# Fitting a nanobody to a Hyphomicrobium copper-binding protein

How does a binder cover exposed hydrophobic side chains while satisfying the polar groups between them? This site on a plastocyanin/azurin family copper-binding protein from Hyphomicrobium poses that problem: its loops and strands mix phenylalanine, leucine and isoleucine with amides, charged groups and open glycine backbone.

Target sequence: MPKIKLSVVLVGLLQFALTAPTSAGEIARVTINQLAFSPSDIEAKVGDTVEWINGDFIDHTATAKTGEWDVTIVAGHSAQLRLTRAGSFSYFCRVHPNMTGTINVVAN

Starting nanobody: QVQLQESGGGSVQAGGSLKLSCAASGRTSSTYNMGWFRQAPGQDREFVATIYWSGSTYYADSVKGRFTISRDNAKNTGYLQMNSLKPEDTAVYYCAAAQYLSGSTIRFEHYWGQGTQVTVSS

Predicted starting complex, target first:
């Protein structure tokens, strides 16, 4: 069967072309400082991940106004949310309602 | 890389006042924020107040109107003025500093002092 390996290597080259690395989702980073999301407005694609990095001394949340997601970001830590649906999502911190942002998610 | 040293703790009767200081030393590579936390025996560490490099402040509800945080950036020193002290303010008070590190990856560091005892007696 070693000549099937040559066809498998050719299929393996087609397999590498067929199994070539697909683009992984990107990570969009939002920093929390002084009770603010920075940047406050971001654009992303379905499959991307948002990472909030909380450098404040207090806990914050990123809570969708629709209630679709609610992410707690502990002081001194980060938290992530995978974006699974296209749309425009306004969000806020539940403890600090004037602390707001927007994620615009476009289809792939 | 940043060392914090608290001072000004002690004992006082209820209704009294104390002023805490926090001297920062060591390498600073950017602007930094300062904060005060406290821990009573058998309790979790509690946020008290923070002052940002800009001078903006934020307080825990339990201390609003009684405590005032301030800073002197030229001296690398923060202060916590504590007025109208109550027995429930008895705790070890910790100074903290937060510094964001620049680069392609957003990073920060939190630094902590060793704490200073505040005791408020009835």
């Amino acid at each position: 069967m070693p000549k099937i390996k040559l066809s498998v290597v050719l299929v393996g080259l087609l397999q590498f072309a067929l199994t070539a690395p697909t683009s992984a989702g990107e990570i969009a980073r939002v920093t929390i400082n002084q009770l603010a999301f920075s940047p406050s407005d971001i654009e992303a694609k379905v499959g991307d991940t948002v990472e909030w990095i909380n450098g404040d001394f207090i806990d914050h949340t990123a809570t969708a106004k629709t209630g679709e997601w609610d992410v707690t970001i502990v002081a001194g830590h980060s938290a992530q949310l995978r974006l699974t649906r296209a749309g425009s999502f306004s969000y806020f911190c539940r403890v600090h309602p004037n602390m707001t942002g927007t994620i615009n998610v476009v289809a792939n | 890389q940043v060392q914090l040293q608290e001072s000004g703790g002690g004992s006082v009767q209820a209704g009294g006042s104390l002023k805490l200081s926090c001297a920062a030393s060591g390498r600073t590579s950017s602007t930094y924020n300062m904060g005060w936390f406290r821990q009573a025996p058998g309790q979790d560490r509690e946020f008290v107040a923070t002052i940002y490099w800009s001078g903006s402040t934020y307080y825990a509800d339990s201390v609003k109107g009684r405590f005032t945080i301030s800073r002197d950036n030229a001296k690398n020193t923060g202060y916590l003025q504590m007025n109208s002290l109550k027995p429930e303010d008895t705790a070890v008070y910790y100074c903290a500093a937060a510094q964001y590190l620049s680069g392609s990856t957003i990073r920060f560091e939190h630094y902590w002092g060793q704490g200073t005892q505040v005791t408020v007696s009835s």

Numbering is sequential along each chain, not an antibody scheme. Target residues are always called target; all others are the binder's. Each variant is made from the parent, the best design so far. All structures and binding effects here are computed, not measured, and may be mistaken.

## 1. H110→F

Problem: Is H110→F, in CDR3, expected to enhance or reduce affinity?

Solution: It is expected to enhance it. H110 hydrogen-bonds to the target G55 backbone and rests against target F57. Phenylalanine gives up that bond but lies against target G55, F57, A75 and G76, suggesting that broader nonpolar contact is worth more here. F110 is carried forward.

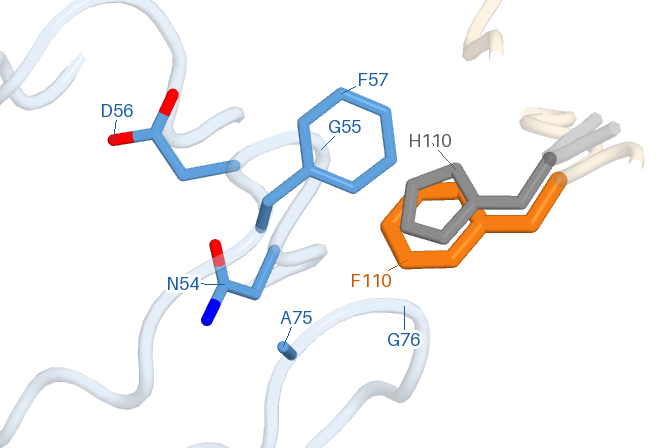
H110→F beside target G55, F57, A75 and G76, with the old side chain gray, the new orange and target residues blue. Only one of the repeated predictions is pictured each time, with dashes for its possible hydrogen bonds; the text goes by what most predictions agree on, which may be fewer bonds.

## 2. F108→Q

Problem: True or false: F108→Q, in CDR3, weakens predicted binding.

Solution: True, and the parent stays. Both side chains touch target G55, while I106 gains contact with target T31 and F110 loses target A75. These small shifts do not clearly explain the loss.

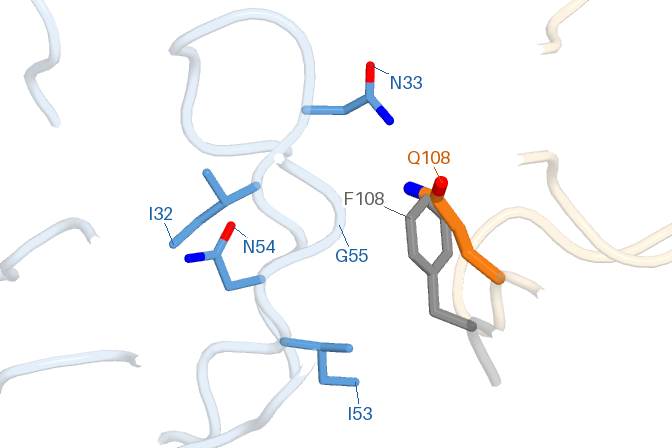
F108→Q near target I53, N54 and G55.

## 3. F110→G

Problem: Would F110→G strengthen the modelled grip on the target?

Solution: No, it weakens it greatly and is dropped. Glycine has no side chain to replace the ring against target G55, F57, A75 and G76, and no reliable bound arrangement emerges. Added loop flexibility may compound the loss.

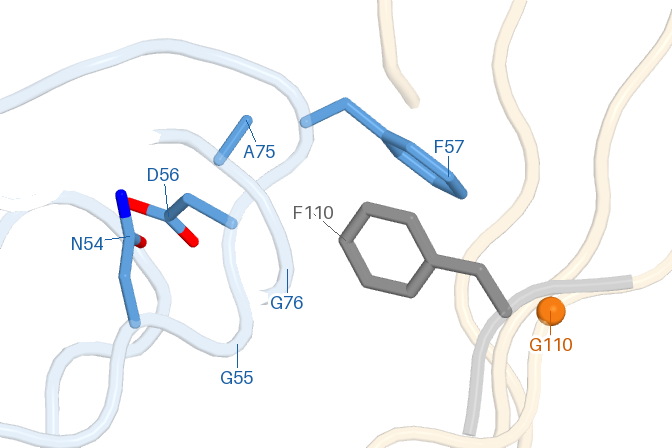
F110→G near target G55, F57, A75 and G76.

## 4. N33→D, Y52→T, I106→Y

Problem: In predicted binding, is N33→D with Y52→T and I106→Y an improvement or a regression?

Solution: A large regression, so none is kept. In the parent, CDR1's N33 hydrogen-bonds to target N33, CDR2's Y52 bonds to target D56, and CDR3's I106 touches target R29 and I53. The variant cannot be placed with confidence, and no single swap can be blamed.

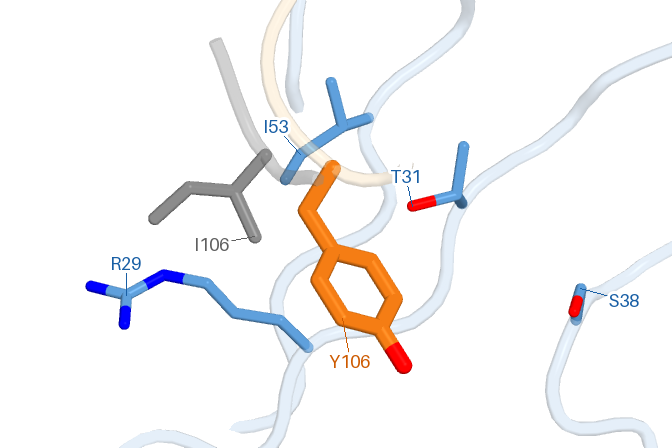
I106→Y near target R29, T31 and I53, with the variant laid onto the parent's pose.

## 5. Y52→F, F108→Q

Problem: Should Y52→F with F108→Q be expected to raise or lower affinity?

Solution: To lower it sharply, so the parent stands. The binding position becomes uncertain. F108→Q alone costs less, which suggests further harm from removing the Y52 hydroxyl, a hydrogen-bond partner for target D56.

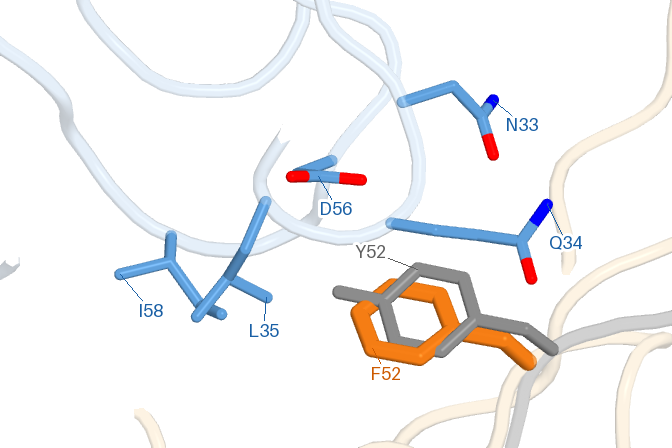
Y52→F near target Q34, L35 and D56.

## 6. T28→L, L101→I, F108→Y

Problem: True or false: T28→L, L101→I and F108→Y together make a weaker predicted binder.

Solution: False, it is predicted to be stronger, and all three are carried forward. Positions 28 in CDR1 and 101 in CDR3 make no lasting target contact before or after. Y108 keeps target G55 and adds target T31 and I53. That wider coverage is a plausible cause, though the swap is not isolated.

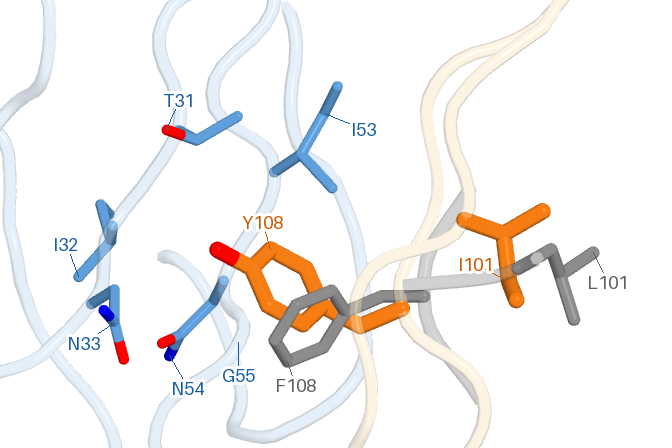
F108→Y and L101→I, with target T31, I53 and G55.

## 7. T105→S

Problem: Would T105→S, in CDR3, tighten the predicted grip?

Solution: No, it stays roughly where it is, and the parent is retained. Neither residue touches the target steadily, so losing a methyl group probably matters little.

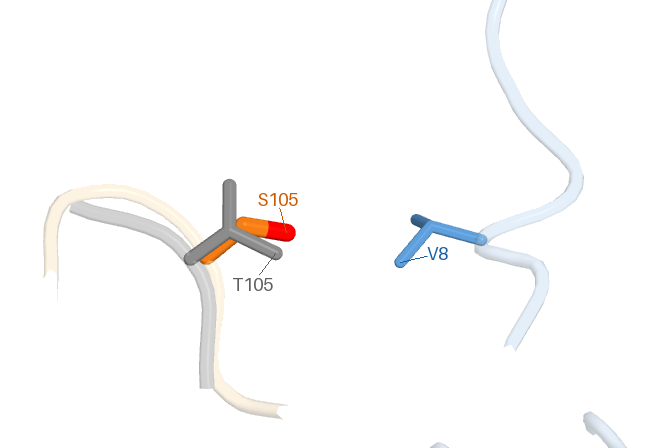
T105→S and target V8, with the parent laid onto the variant's pose.

## 8. Y58→K

Problem: Does Y58→K, in CDR2, improve on the parent's computed binding or fall behind it?

Solution: It falls far behind and is discarded. Y58 lies against target L35, I58 and H96 and hydrogen-bonds to that histidine. With lysine, no dependable complex appears; a flexible, charged chain probably suits this largely nonpolar patch poorly.

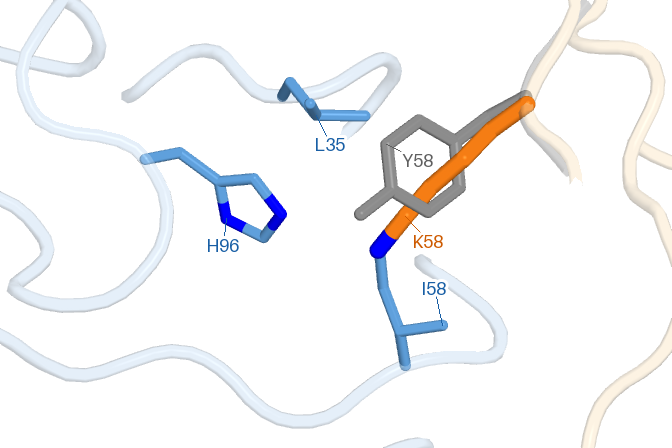
Y58→K near target L35, I58 and H96, with the variant laid onto the parent's pose.

## 9. Y100→F, Y108→R

Problem: Is the CDR3 pair Y100→F and Y108→R expected to enhance or reduce affinity?

Solution: Neither, so the parent stays. Y100 only grazes target T31, whereas F100 settles against target T31, I53 and G55, the surface Y108 covers in the parent. R108 touches target G55 and G76 and hydrogen-bonds to the backbone of target N54 and G76. The swaps may compensate for each other.

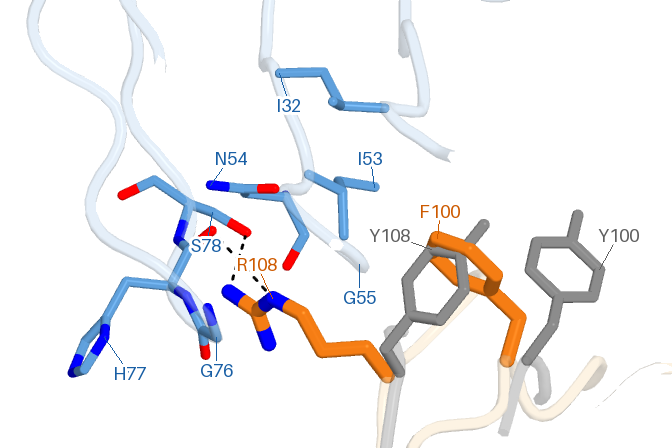
Y108→R and Y100→F near target I53, N54, G55 and G76.

## 10. Y58→S, Y108→H, F110→Y

Problem: True or false: combining Y58→S, Y108→H and F110→Y weakens modelled binding.

Solution: True, by a wide margin, and none is kept. The nanobody sits differently: H108 and Y110 move onto the patch Y58 vacates, at target L35, I58 and H96, while S58 hydrogen-bonds to target H77 and the target A75 backbone. With the whole interface rearranged, individual effects cannot be separated.

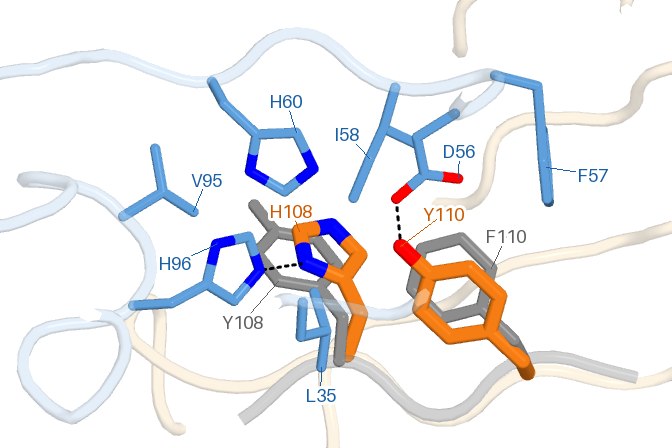
F110→Y and Y108→H near target D56, F57, I58 and H96, with the parent laid onto the variant's pose.

## 11. Y52→F

Problem: Would Y52→F alone strengthen the predicted grip?

Solution: No, it weakens it severely, so Y52 stays. Phenylalanine still touches target Q34, L35 and D56, but the hydrogen bond to target D56 disappears. The hydroxyl therefore seems critical, perhaps because covering a carboxylate without giving it a partner is costly.

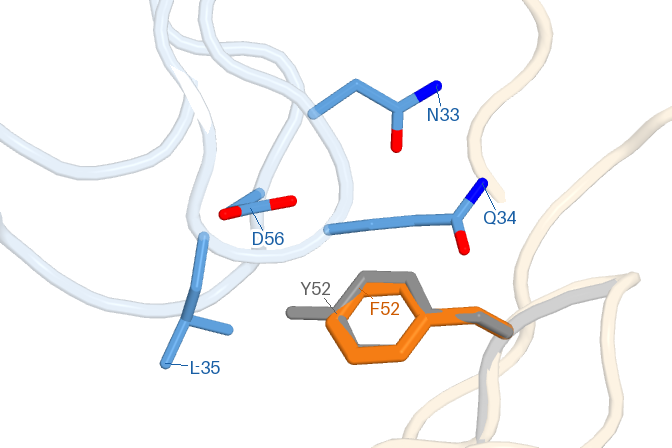
Y52→F beside target Q34, L35 and D56, with the parent laid onto the variant's pose.

## 12. Y108→P, F110→L

Problem: For computed binding, is Y108→P with F110→L an improvement or a regression?

Solution: A large regression, and both are dropped. The parent's two rings cover target T31, I53, G55, F57 and G76; the variant finds no convincing position. Smaller side chains, proline's backbone constraint or both could be responsible.

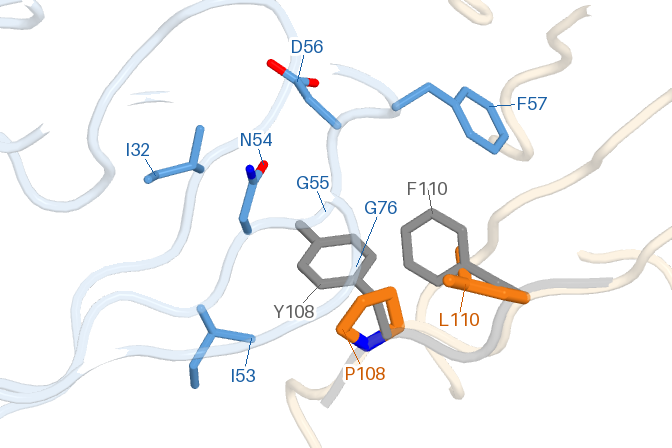
Y108→P and F110→L near target I53, G55, F57 and G76.

## 13. N33→D, S56→N, I106→V

Problem: Are N33→D, S56→N and I106→V together expected to enhance or reduce affinity?

Solution: To reduce it greatly, leaving the parent unchanged. In the parent, N33 bonds to target N33, CDR2's S56 bonds to target Q34, and I106 meets target R29 and I53. The variant's placement is unresolved. N33→D also appears in variant 4, making the added charge a suspect, but neither case isolates it.

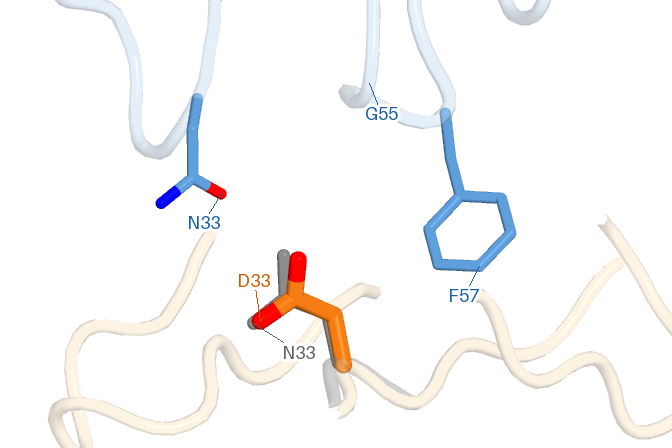
N33→D near target N33, G55 and F57, with the variant laid onto the parent's pose.

## 14. Y52→S

Problem: True or false: Y52→S makes a weaker predicted binder.

Solution: True, far weaker, and it is discarded. No trustworthy pose remains. Serine has a hydroxyl but probably cannot reach target D56, and it lacks the ring that rests on target Q34 and L35. Together with Y52→F, this suggests that both ring and hydroxyl matter.

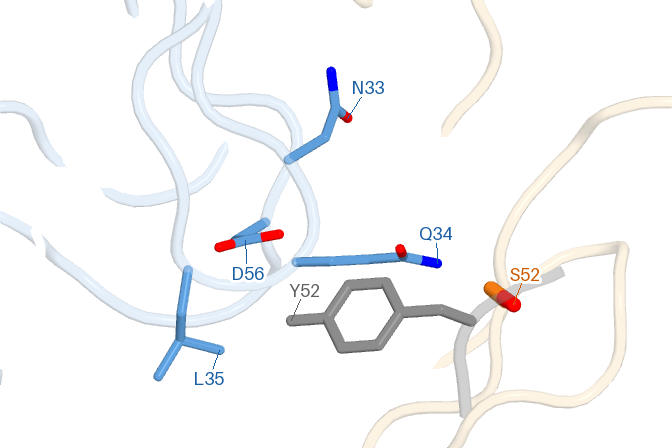
Y52→S near target Q34, L35 and D56.

## 15. N33→Y, M34→V, S56→N

Problem: Would N33→Y, M34→V and S56→N strengthen the modelled grip?

Solution: No, they loosen it greatly and are dropped. Y33 trades the bond to target N33 for one to the target G55 backbone and touches target F57. Position 34 in CDR1 still only brushes target F57, and N56 keeps a bond to target Q34. Nearby, Y52 loses target L35 and W53 gains target N33. The bulky tyrosine may disturb its neighbours, but the cause is not isolated.

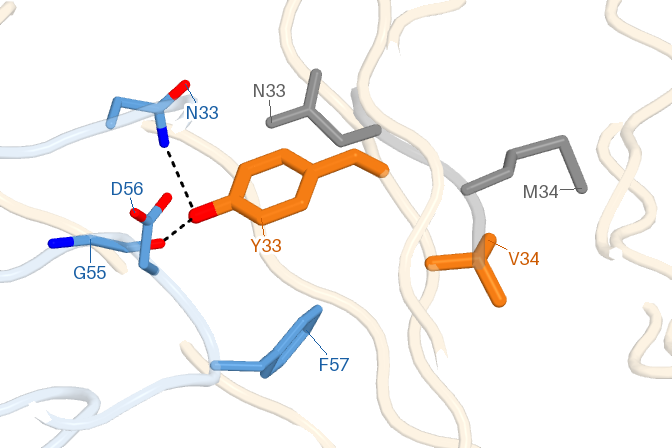
N33→Y and M34→V near target N33, G55 and F57.

## 16. Y52→E, S54→I

Problem: Is the CDR2 pair Y52→E and S54→I a step forward or back in predicted binding?

Solution: A long step back, so the parent stands. The complex is too uncertain to read. Glutamate would bring negative charge toward target D56, and isoleucine cannot reproduce the S54 hydrogen bond to target Q34; either could hurt.

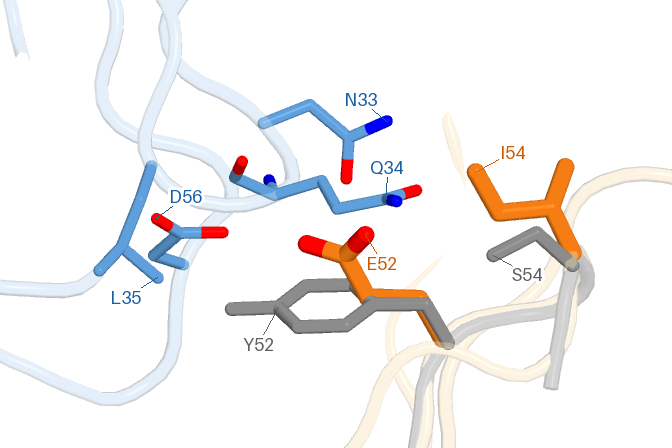
Y52→E and S54→I near target Q34 and D56, with the variant laid onto the parent's pose.

## 17. A98→Q

Problem: Is A98→Q, in CDR3, expected to raise or lower affinity?

Solution: To lower it, so A98 stays. Glutamine keeps alanine's contact with target F57 and adds a hydrogen bond to the target G55 backbone, while target T31 passes from Y108 to I106. Crowding, or the cost of burying an amide, may outweigh the new bond.

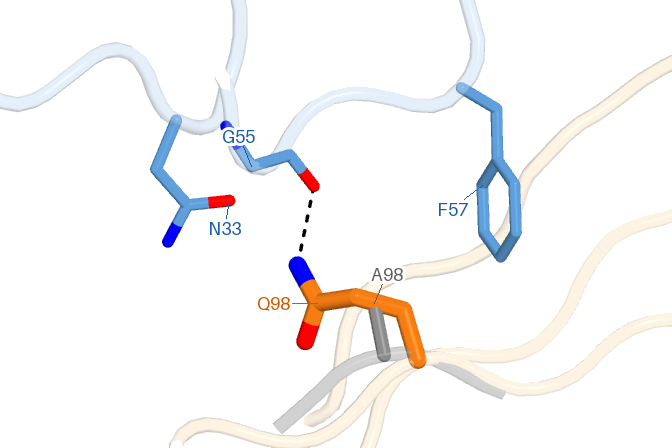
A98→Q near target N33, G55 and F57.

## 18. T105→S, I106→P

Problem: True or false: T105→S with I106→P weakens predicted binding.

Solution: False, predicted binding strengthens, and both are kept. S105 makes no steady contact, and P106 touches target R29 and I53 as isoleucine does. F110 regains target A75, while Y52 loses target L35 and Y108 loses target T31. Since T105→S alone is neutral, proline is the likely contributor. The contacts do not explain the gain; a stiffer loop might.

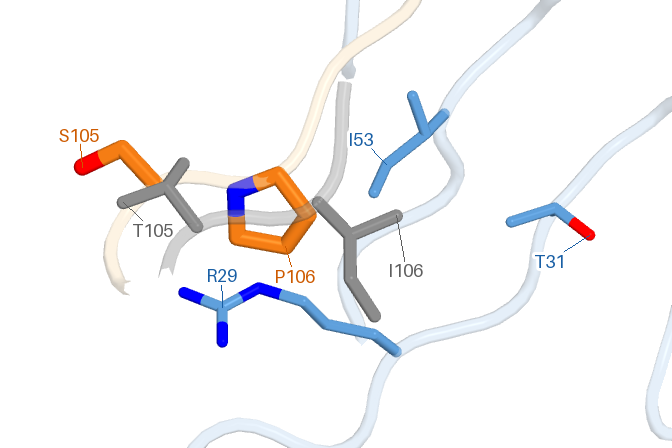
I106→P and T105→S near target R29, T31 and I53.

## The resulting design

Variant 18 is the best overall and is predicted to bind far better than the start. It carries T28→L, L101→I, T105→S, I106→P, F108→Y and H110→F.

Final sequence: QVQLQESGGGSVQAGGSLKLSCAASGRLSSTYNMGWFRQAPGQDREFVATIYWSGSTYYADSVKGRFTISRDNAKNTGYLQMNSLKPEDTAVYYCAAAQYISGSSPRYEFYWGQGTQVTVSS

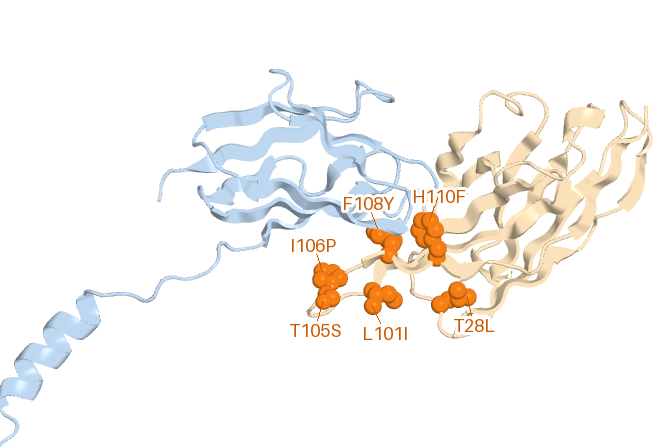
The final complex, with the target pale blue, the binder pale orange and side chains that differ from the start as orange spheres.

## What this target wants

The predictions favor a nonpolar surround for target F57: phenylalanine at 110 and a small alanine at 98, alongside the unvaried F37, F47 and A96. In CDR2 they favor tyrosines that both pack and hydrogen-bond, Y52 with target D56 and Y58 with target H96. Small, neutral polar residues at 33, 54 and 56 pair with target N33 and Q34, although these positions are changed only in combinations.

Toward target I53 there is more latitude. P106 and Y108 belong to the favored design, and R108 is tolerated alongside F100. The predictions argue against stripping the ring from 52, 58 or 110, removing the Y52 hydroxyl, or placing glutamine at 98 or 108, and they suggest caution with negative charge at 33 or 52.